User: The target is kynurenine formamidase from Chloroflexota.
Target sequence: MAKRIFDITRTIDPQLAVWPGDTPFSAQVLLNMKHGDSVNLTTLTLSSHTGTHADAFFHVHPGGLTIDQMPLKAYIGPATVVTVRQQSGPLTPGDFPALDWSQVERLLVHSAASDLPPQQFAQDIVYPSPELADWLGRHGVLLFGSDAPSMDAIDSKTLPGHHALRSNGIAILEGLLLAHVPDGDYELIALPLKISGGDGSPVRAVLRAKK
Starting binder: MRELDFEGYTLNGLLLLASQTAEDNPDDEEVRRAYEKLMRMKRAGKSDEALKKEAIKFLADFYSR

A model of the two together, with the target as the first chain:
């Protein structure tokens, strides 16, 4: 009857951890029906990289595609969820020994980051090595996503993981929530907002069971 | 309009973006024709540099519209 849907999106609320120094989420009530207004209306303030979000190529490249220019196909279609055992550090192709790479279109990594309380910013994360990014590019992978807040070590100044994914034309999802998702194949739907000139966007990310 | 720079991509990345652009615009005859030209060059075994130059042209033309 209905295909099962996994909501893999982190809740955005004022307690949700953001990068140190980034803008935390806030909501300012402009109109409130409890105070006699005809509607409820709220002004939201948040970083384009809040919670579960997509990075545009522009995020790390001044001449890169902006979030409204990213190809839509990257964000809709077959995706493979794989759980990795590493707590932190760069991932390589050898960390995925069970994958048939000819069948992988979008790779989503489930790590310990899904288990961290949402108020805590992940300090030790897994991230793709440039070797993995190049491997994904050679295999025609359209998107790499993870439950970690970054594609590089948190203290990275040079962002080699971000740059390798971007140079291979691979779209990025960060901050996924995957603790409740079995490994396997799904249909991903994770369209970014069409923000003109944007460097990223929060997304409502879901995985639909294929059958 | 902000200037796009495709020089910092690998050939595989440019081909991936070109493929997605063509697929996202199935009814655009100019896009289809330009993409088919790129694929003919690839099948003909043209050099990586020639393919990269053509893929960059394809993407720059598309995003300048």
């Amino acid at each position: 009857m209905a295909k099962r849907i996994f909501d893999i999106t982190r809740t955005i609320d004022p307690q949700l951890a953001v990068w140190p120094g980034d803008t935390p989420f806030s909501a300012q009530v402009l109109l409130n029906m409890k105070h006699g207004d005809s509607v409820n209306l709220t002004t939201l303030t948040l970083s384009s990289h809040t919670g579960t979000h997509a990075d545009a190529f522009f995020h790390v490249h001044p001449g890169g595609l902006t979030i409204d220019q990213m190809p839509l196909k990257a964000y809709i279609g077959p995706a493979t969820v794989v759980t990795v055992r590493q707590q932190s550090g760069p991932l390589t192709p050898g960390d995925f020994p069970a994958l048939d790479w000819s069948q992988v279109e979008r790779l989503l990594v489930h790590s310990a980051a899904s288990d961290l309380p949402p108020q805590q910013f992940a300090q030790d994360i897994v991230y793709p090595s440039p070797e993995l990014a190049d491997w994904l590019g050679r295999h025609g992978v359209l998107l790499f996503g993870s439950d970690a807040p970054s594609m590089d070590a948190i203290d990275s100044k040079t962002l080699p993981g971000h740059h390798a994914l971007r140079s291979n034309g691979i779209a990025i999802l960060e901050g996924l929530l995957l603790a409740h998702v079995p490994d396997g194949d799904y249909e991903l739907i994770a369209l970014p907002l069409k923000i003109s000139g944007g460097d990223g966007s929060p997304v409502r990310a879901v995985l639909r069971a294929k059958k | 309009m902000r200037e796009l720079d495709f020089e910092g991509y690998t050939l595989n990345g440019l081909l991936l973006l070109a493929s997605q652009t063509a697929e996202d615009n199935p009814d655009d005859e100019e896009v289809r024709r330009a993409y088919e030209k790129l694929m003919r060059m690839k099948r003909a075994g043209k050099s990586d540099e020639a393919l990269k130059k053509e893929a960059i042209k394809f993407l720059a033309d598309f995003y300048s519209r």

Advisor: Every structure and outcome here comes from computed predictions of the interface, not from measurement.

User: The first step swaps G8->N/N12->T/Y63->Q in the binder. G8 grazes the target's R166 and S167, N12 rests on G137, and Y63 lies against L65 and Q69, hydrogen-bonding to the latter's backbone. Would the binder bind any differently?

Advisor: Yes, far more weakly by prediction, so the start remains the current lead. No reliable bound pose emerges. Losing the aromatic cover over the target's L65 is one plausible cause, but the swaps cannot be separated.

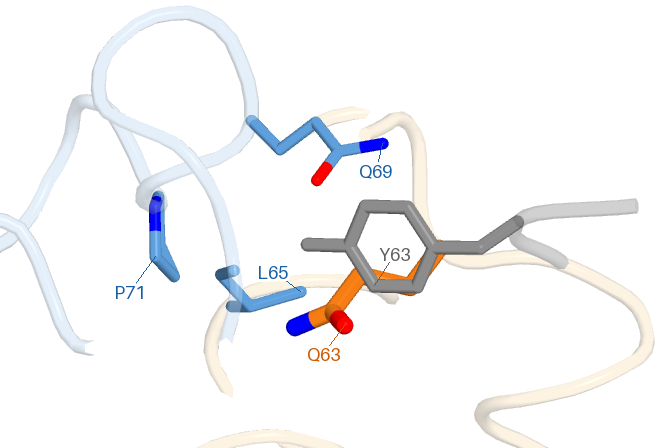
Y63->Q is overlaid on the starting pose near the target's L65, Q69 and P71, with the old side chain gray, the new one orange and target residues blue. Dashes in these pictures mark polar contacts in a single prediction; only those that persist from model to model count as bonds in the text.

User: The binder's loop residue L4 leans on the target's L65, while T10 pairs backbones with S167 and hydrogen-bonds to N168. Is predicted binding lower or higher after L4->V/T10->V?

Advisor: Lower, and both are dropped. V4 only skims the target's L65. V10 keeps the backbone pairing but, lacking a hydroxyl, merely rests against N168. The binder's D5 also loses its hydrogen bond to the target's H61. Leucine's reach and threonine's polarity may both matter.

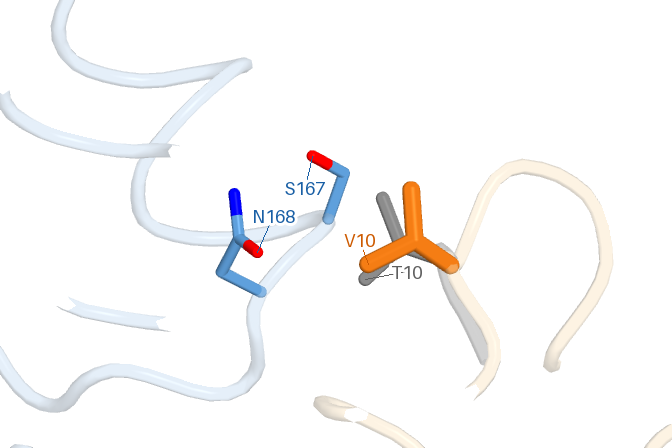
T10->V is shown beside the target's S167 and N168.

User: Neither M1, at the binder's tip, nor A34, in its second helix, has steady target contact. Does M1->K/A34->G do anything to binding?

Advisor: Not really; the prediction is neutral and the current lead stays. The new residues also sit clear of the target, which probably explains the indifference.

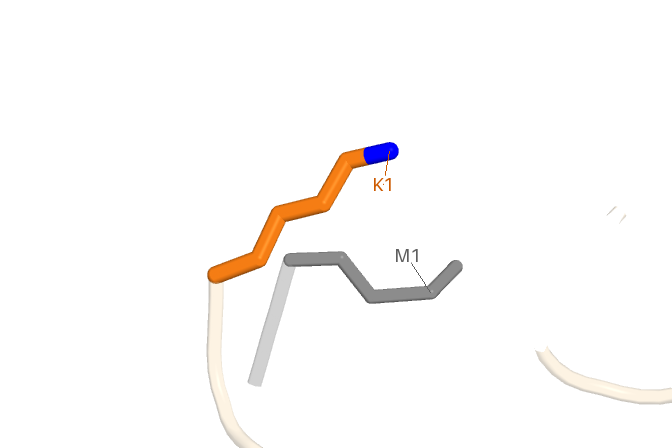
M1->K is shown with no target residue near enough to draw.

User: Q20, in the binder's first helix, sits against the target's P71, K73 and L142 and hydrogen-bonds to the A74 backbone. T10 holds S167 and N168, and N12 meets G137. Were the binder to carry T10->H/N12->W/Q20->W, how would it fare?

Advisor: Likely far worse than the current lead, which stands. The prediction finds no dependable pose. These bulky rings may overcrowd the interface, though none can be blamed individually.

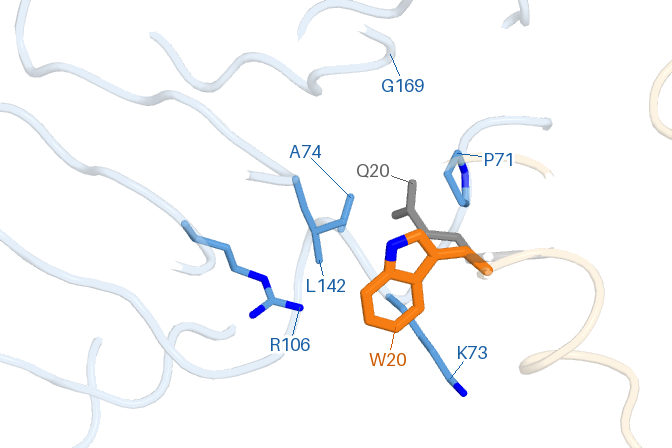
Q20->W is shown among the target's P71, K73, A74, R106, L142 and G169.

User: The binder's F6 rests on the target's L65, G8 brushes R166 and S167, and G13 brushes S167, N168 and G169. Would you expect F6->Y/G8->E/G13->L to help it engage?

Advisor: No, it should hinder engagement greatly, and the swaps are discarded. The placement is too uncertain to read contacts from. Glycine lets a chain approach closely, so side chains at 8 or 13 may simply lack room.

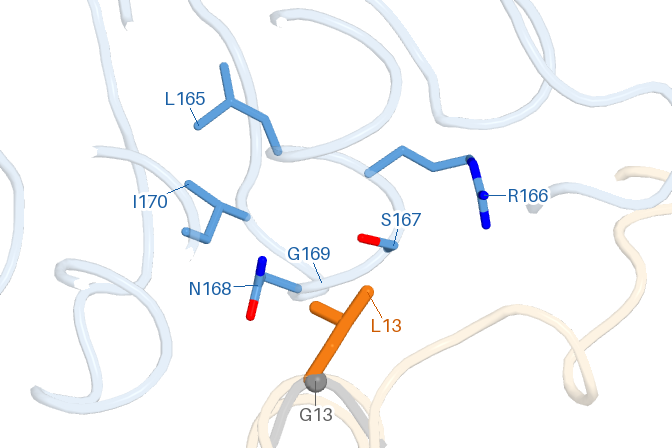
G13->L is overlaid on the starting pose beside the target's L165 through I170.

User: The binder's Y9 lies against the target's F57, R166 and S167, and G13 sits lightly by S167 through G169. Up, down, or flat: binding after Y9->Q/G13->E?

Advisor: Sharply down in the prediction, so nothing carries forward. Again no convincing pose appears. Glutamine lacks tyrosine's broad ring, and glutamate puts bulk and charge beside the target's backbone; either could be responsible.

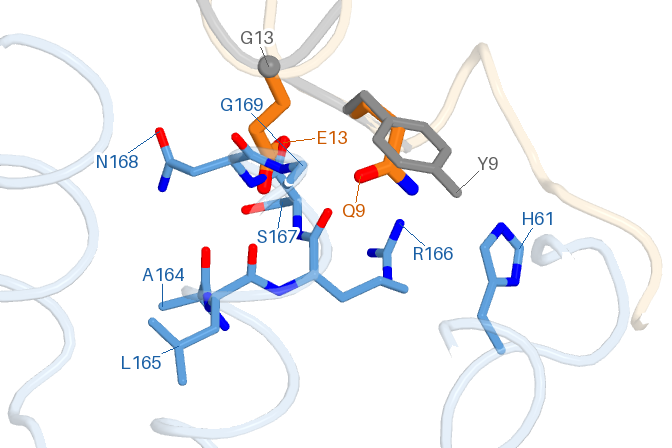
Y9->Q/G13->E is overlaid on the starting pose near the target's H61 and A164 through G169.

User: In the binder's first helix, T21 has no steady contact and E23 forms a salt bridge with the target's K73. Would T21->I/E23->D change the binding?

Advisor: Yes, it is predicted to be stronger, and this becomes the current lead. D23 keeps the salt bridge and I21 lightly touches the target's P71, although the binder's D5 loses its hydrogen bond to H61. A shorter, less mobile acid or the added nonpolar touch might account for the gain.

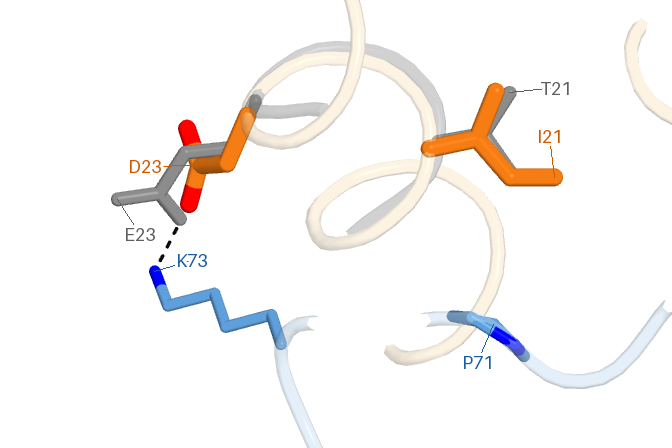
T21->I/E23->D is shown with the target's P71 and K73.

User: The binder's R2 lies on the target's F58 and hydrogen-bonds to the backbone of P62 and G64, while D23 pairs with K73. Is modelled binding lower or higher after R2->N/D23->E?

Advisor: Lower, so R2 and D23 stay. E23 still bridges to the target's K73, but N2 loses steady contact, probably being too short to span arginine's sites. That looks the likelier cause, though the return to glutamate could contribute.

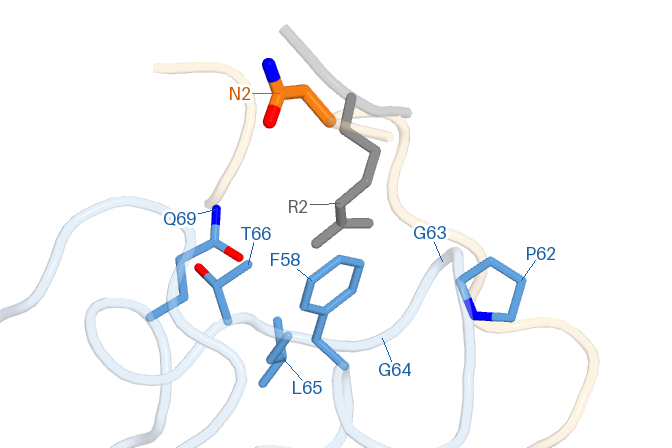
R2->N is shown near the target's F58, P62 through T66, and Q69.

User: The binder's L4 and F6 both cover the target's L65, and Y9 meets F57, R166 and S167. Does L4->F/F6->L/Y9->F affect binding at all?

Advisor: Yes, it is computed to weaken it greatly, and the current lead holds. F9 keeps tyrosine's partners, but F4 shifts to the target's Q69 and L6 loses contact. The binder's T10 also loses its hydrogen bond to N168. New backbone hydrogen bonds to the target's H61 and R166 apparently cannot make up for these losses, notably the uncovering of L65.

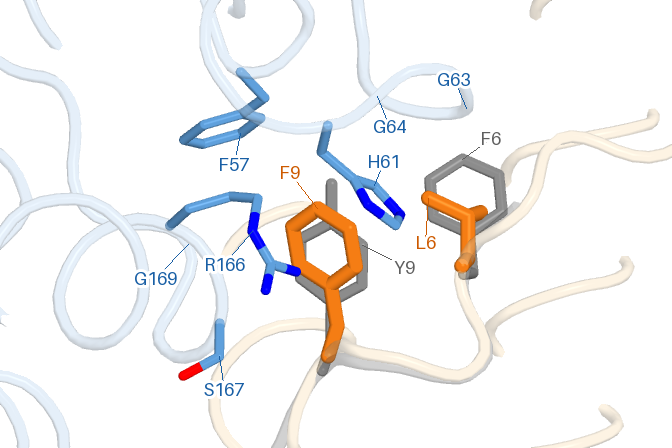
F6->L/Y9->F is shown near the target's F57, H61, G63, G64, R166, S167 and G169.

User: The binder's D24 rests on the target's L72 and hydrogen-bonds to the backbone of L72 and K73; L4 touches L65. How would a binder carrying L4->A/D24->P fare?

Advisor: Far worse than the current lead, by prediction, so both are rejected. Neither new residue keeps steady contact. The binder's loop rearranges, with M1 reaching the target's L65 and R2 leaving F58. Alanine is probably too short, while proline cannot replace aspartate's hydrogen bonds and may distort the helix.

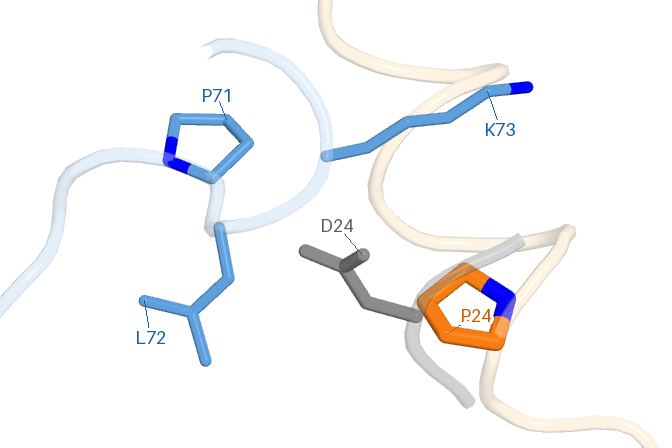
D24->P is shown beside the target's P71, L72 and K73.

User: In the current lead, N12 just grazes the target's G137 and R138, and Q20 sits on P71, K73 and L142 with a hydrogen bond to the A74 backbone. Should N12->P/Q20->M help engagement?

Advisor: Yes, the prediction says it should, and this becomes the current lead. M20 gives up the hydrogen bond but nestles against the target's P71, K73, A74 and L142, a largely nonpolar patch that plausibly suits a flexible, greasy chain. P12 still only grazes the target but may steady the start of the helix. The binder's T10 also settles against N168.

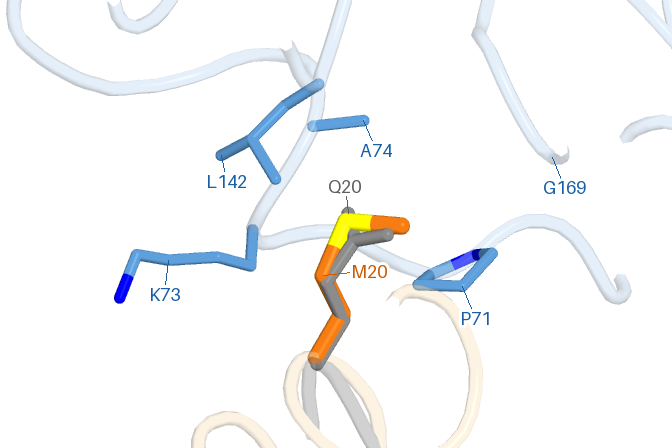
Q20->M is shown among the target's P71, K73, A74, L142 and G169.

User: The binder's Y9 contacts the target's F57, R166 and S167, T10 hydrogen-bonds to S167 and N168, and D23 pairs with K73. Up, down, or flat after Y9->G/T10->M/D23->L?

Advisor: Far down in the model, leaving the current lead in place. The binder adopts a different pose, with G9 and M10 barely reaching the target's loop around G63, and L23 against E105 and L142. Removing the ring, hydroxyl and charge together probably leaves too little to fix its orientation.

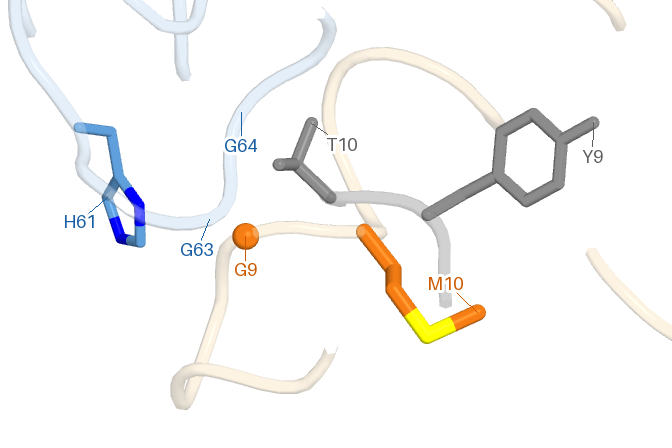
Y9->G/T10->M is shown near the target's H61, G63 and G64, with the current lead overlaid on the variant's pose.

User: L16, in the binder's first helix, lies on the target's G140 and L142, and D24 bonds to the backbone of L72 and K73. Would L16->I/D24->Y alter binding?

Advisor: Yes, it is predicted to be weaker, and neither swap is kept. I16 retains leucine's partners, whereas Y24 leans on the target's L72 and K73 without hydrogen bonds. As with proline, losing aspartate's hold on that backbone is a likely cost. The binder's T10 also loses a hydrogen bond to S167, while G8 gains one to R166.

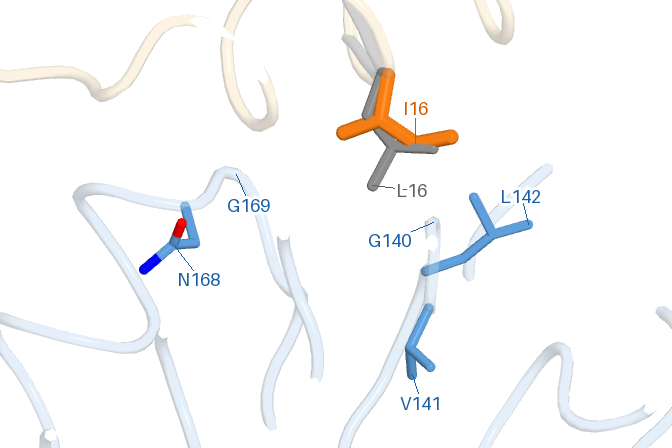
L16->I is shown beside the target's G140, V141, L142, N168 and G169.

User: The binder's P12 skims the target's G137 and R138, and L16 rests on G140 and L142. Is predicted binding lower or higher after P12->N/L16->Q?

Advisor: Neither; it is essentially the same, so the current lead stays. N12 skims the same residues, while Q16 touches the target's L142 and hydrogen-bonds to the backbone of V141 and G169. Position 16 seems to accept a polar residue. Methionine may also have mattered more than proline earlier, though Q16 could be masking a loss.

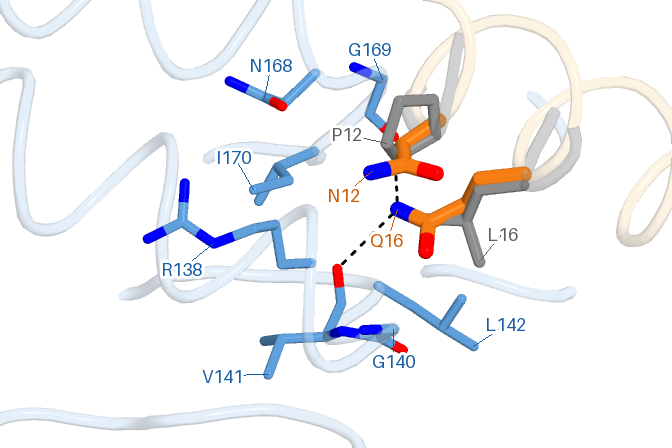
P12->N/L16->Q is shown near the target's R138, G140 through L142, and N168 through I170.

User: The binder's E7, in the loop, and I56, in the third helix, have no steady target contact, while L16 meets G140 and L142. Does E7->S/L16->S/I56->R do anything to binding?

Advisor: Yes, it strengthens predicted binding, and all three enter the current lead. S7 and R56 make no steady contact, and S16 only brushes the target's L142 and G169. The binder's P12 now sits more firmly on G137 and R138, so a smaller residue at 16 may let the helix settle closer. The contacts do not clearly explain the gain.

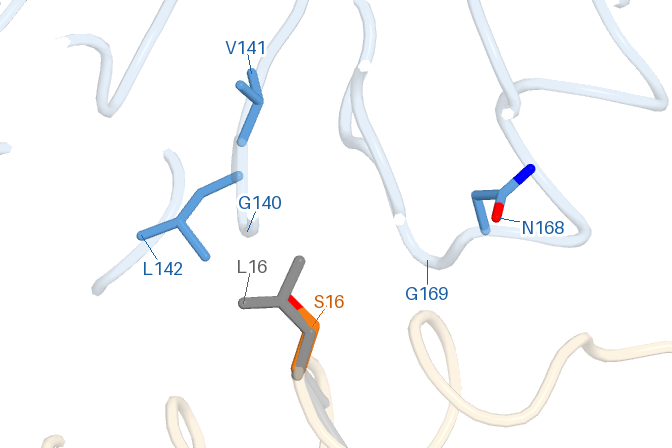
L16->S is shown beside the target's G140, V141, L142, N168 and G169.

User: The binder's E3 lightly touches the target's G63, G13 grazes S167 through G169, and S16 grazes L142 and G169. Were it to carry E3->K/G13->A/S16->G, how would it fare?

Advisor: Likely worse than the current lead, which is kept. K3 still skims the target's G63, G16 loses contact, and A13 presses on N168. The binder's T10 loses its side-chain hydrogen bonds to S167 and N168, and Y9 slips from R166 toward G169. Even a methyl at 13 may displace the loop, consistent with the leucine and glutamate results, though glycine at 16 could also loosen the helix.

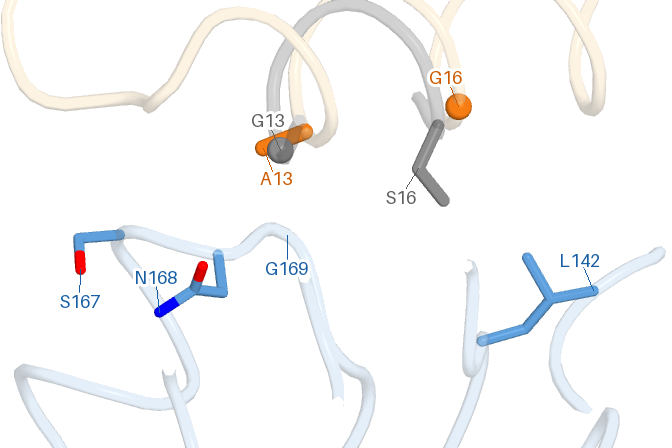
G13->A/S16->G is shown near the target's L142, S167, N168 and G169.

User: Which design is best overall?

Advisor: The one carrying E7->S/N12->P/L16->S/Q20->M/T21->I/E23->D/I56->R, which has a confidently modelled interface and is predicted to bind far better than the start.
Final binder: MRELDFSGYTLPGLLSLASMIADDNPDDEEVRRAYEKLMRMKRAGKSDEALKKEARKFLADFYSR

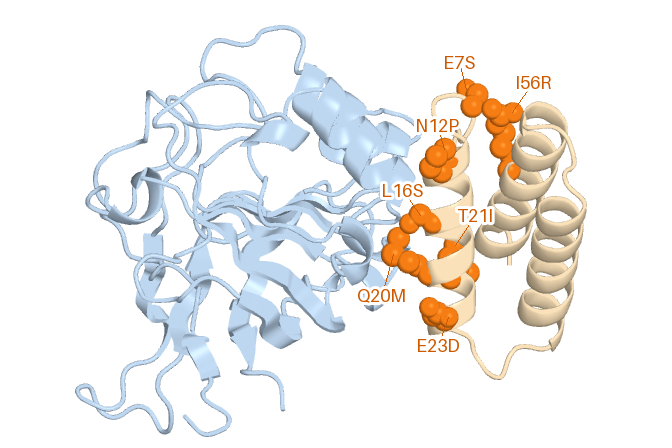
The whole final complex is shown with the target pale blue, the binder pale orange and the side chains that differ from the start as orange spheres.

User: What does this target want from a binder?

Advisor: In the binder's opening loop, the predictions favor a long arginine at 2 for the target's F58 and nearby backbone, with L4 and F6, joined by Y63 from the third helix, covering the target's L65. They favor an aromatic ring at 9 against F57 and R166, and threonine at 10 for hydrogen bonds to S167 and N168.

Along the first helix, they favor glycine at 13 and tolerate a small or polar residue at 16. The binder's L17, never swapped, lies on the target's F57 and P71. Flexible, nonpolar M20 fits between P71 and L142, an acid at 23 pairs with K73, and aspartate at 24 holds the backbone of L72 and K73.

Since the swaps came in groups, each preference is an inference. The predictions argue against adding a side chain at 13, crowding 10, 12 and 20 with rings, uncovering the target's L65, or giving up the hydrogen bonds made by the binder's R2, T10 and D24.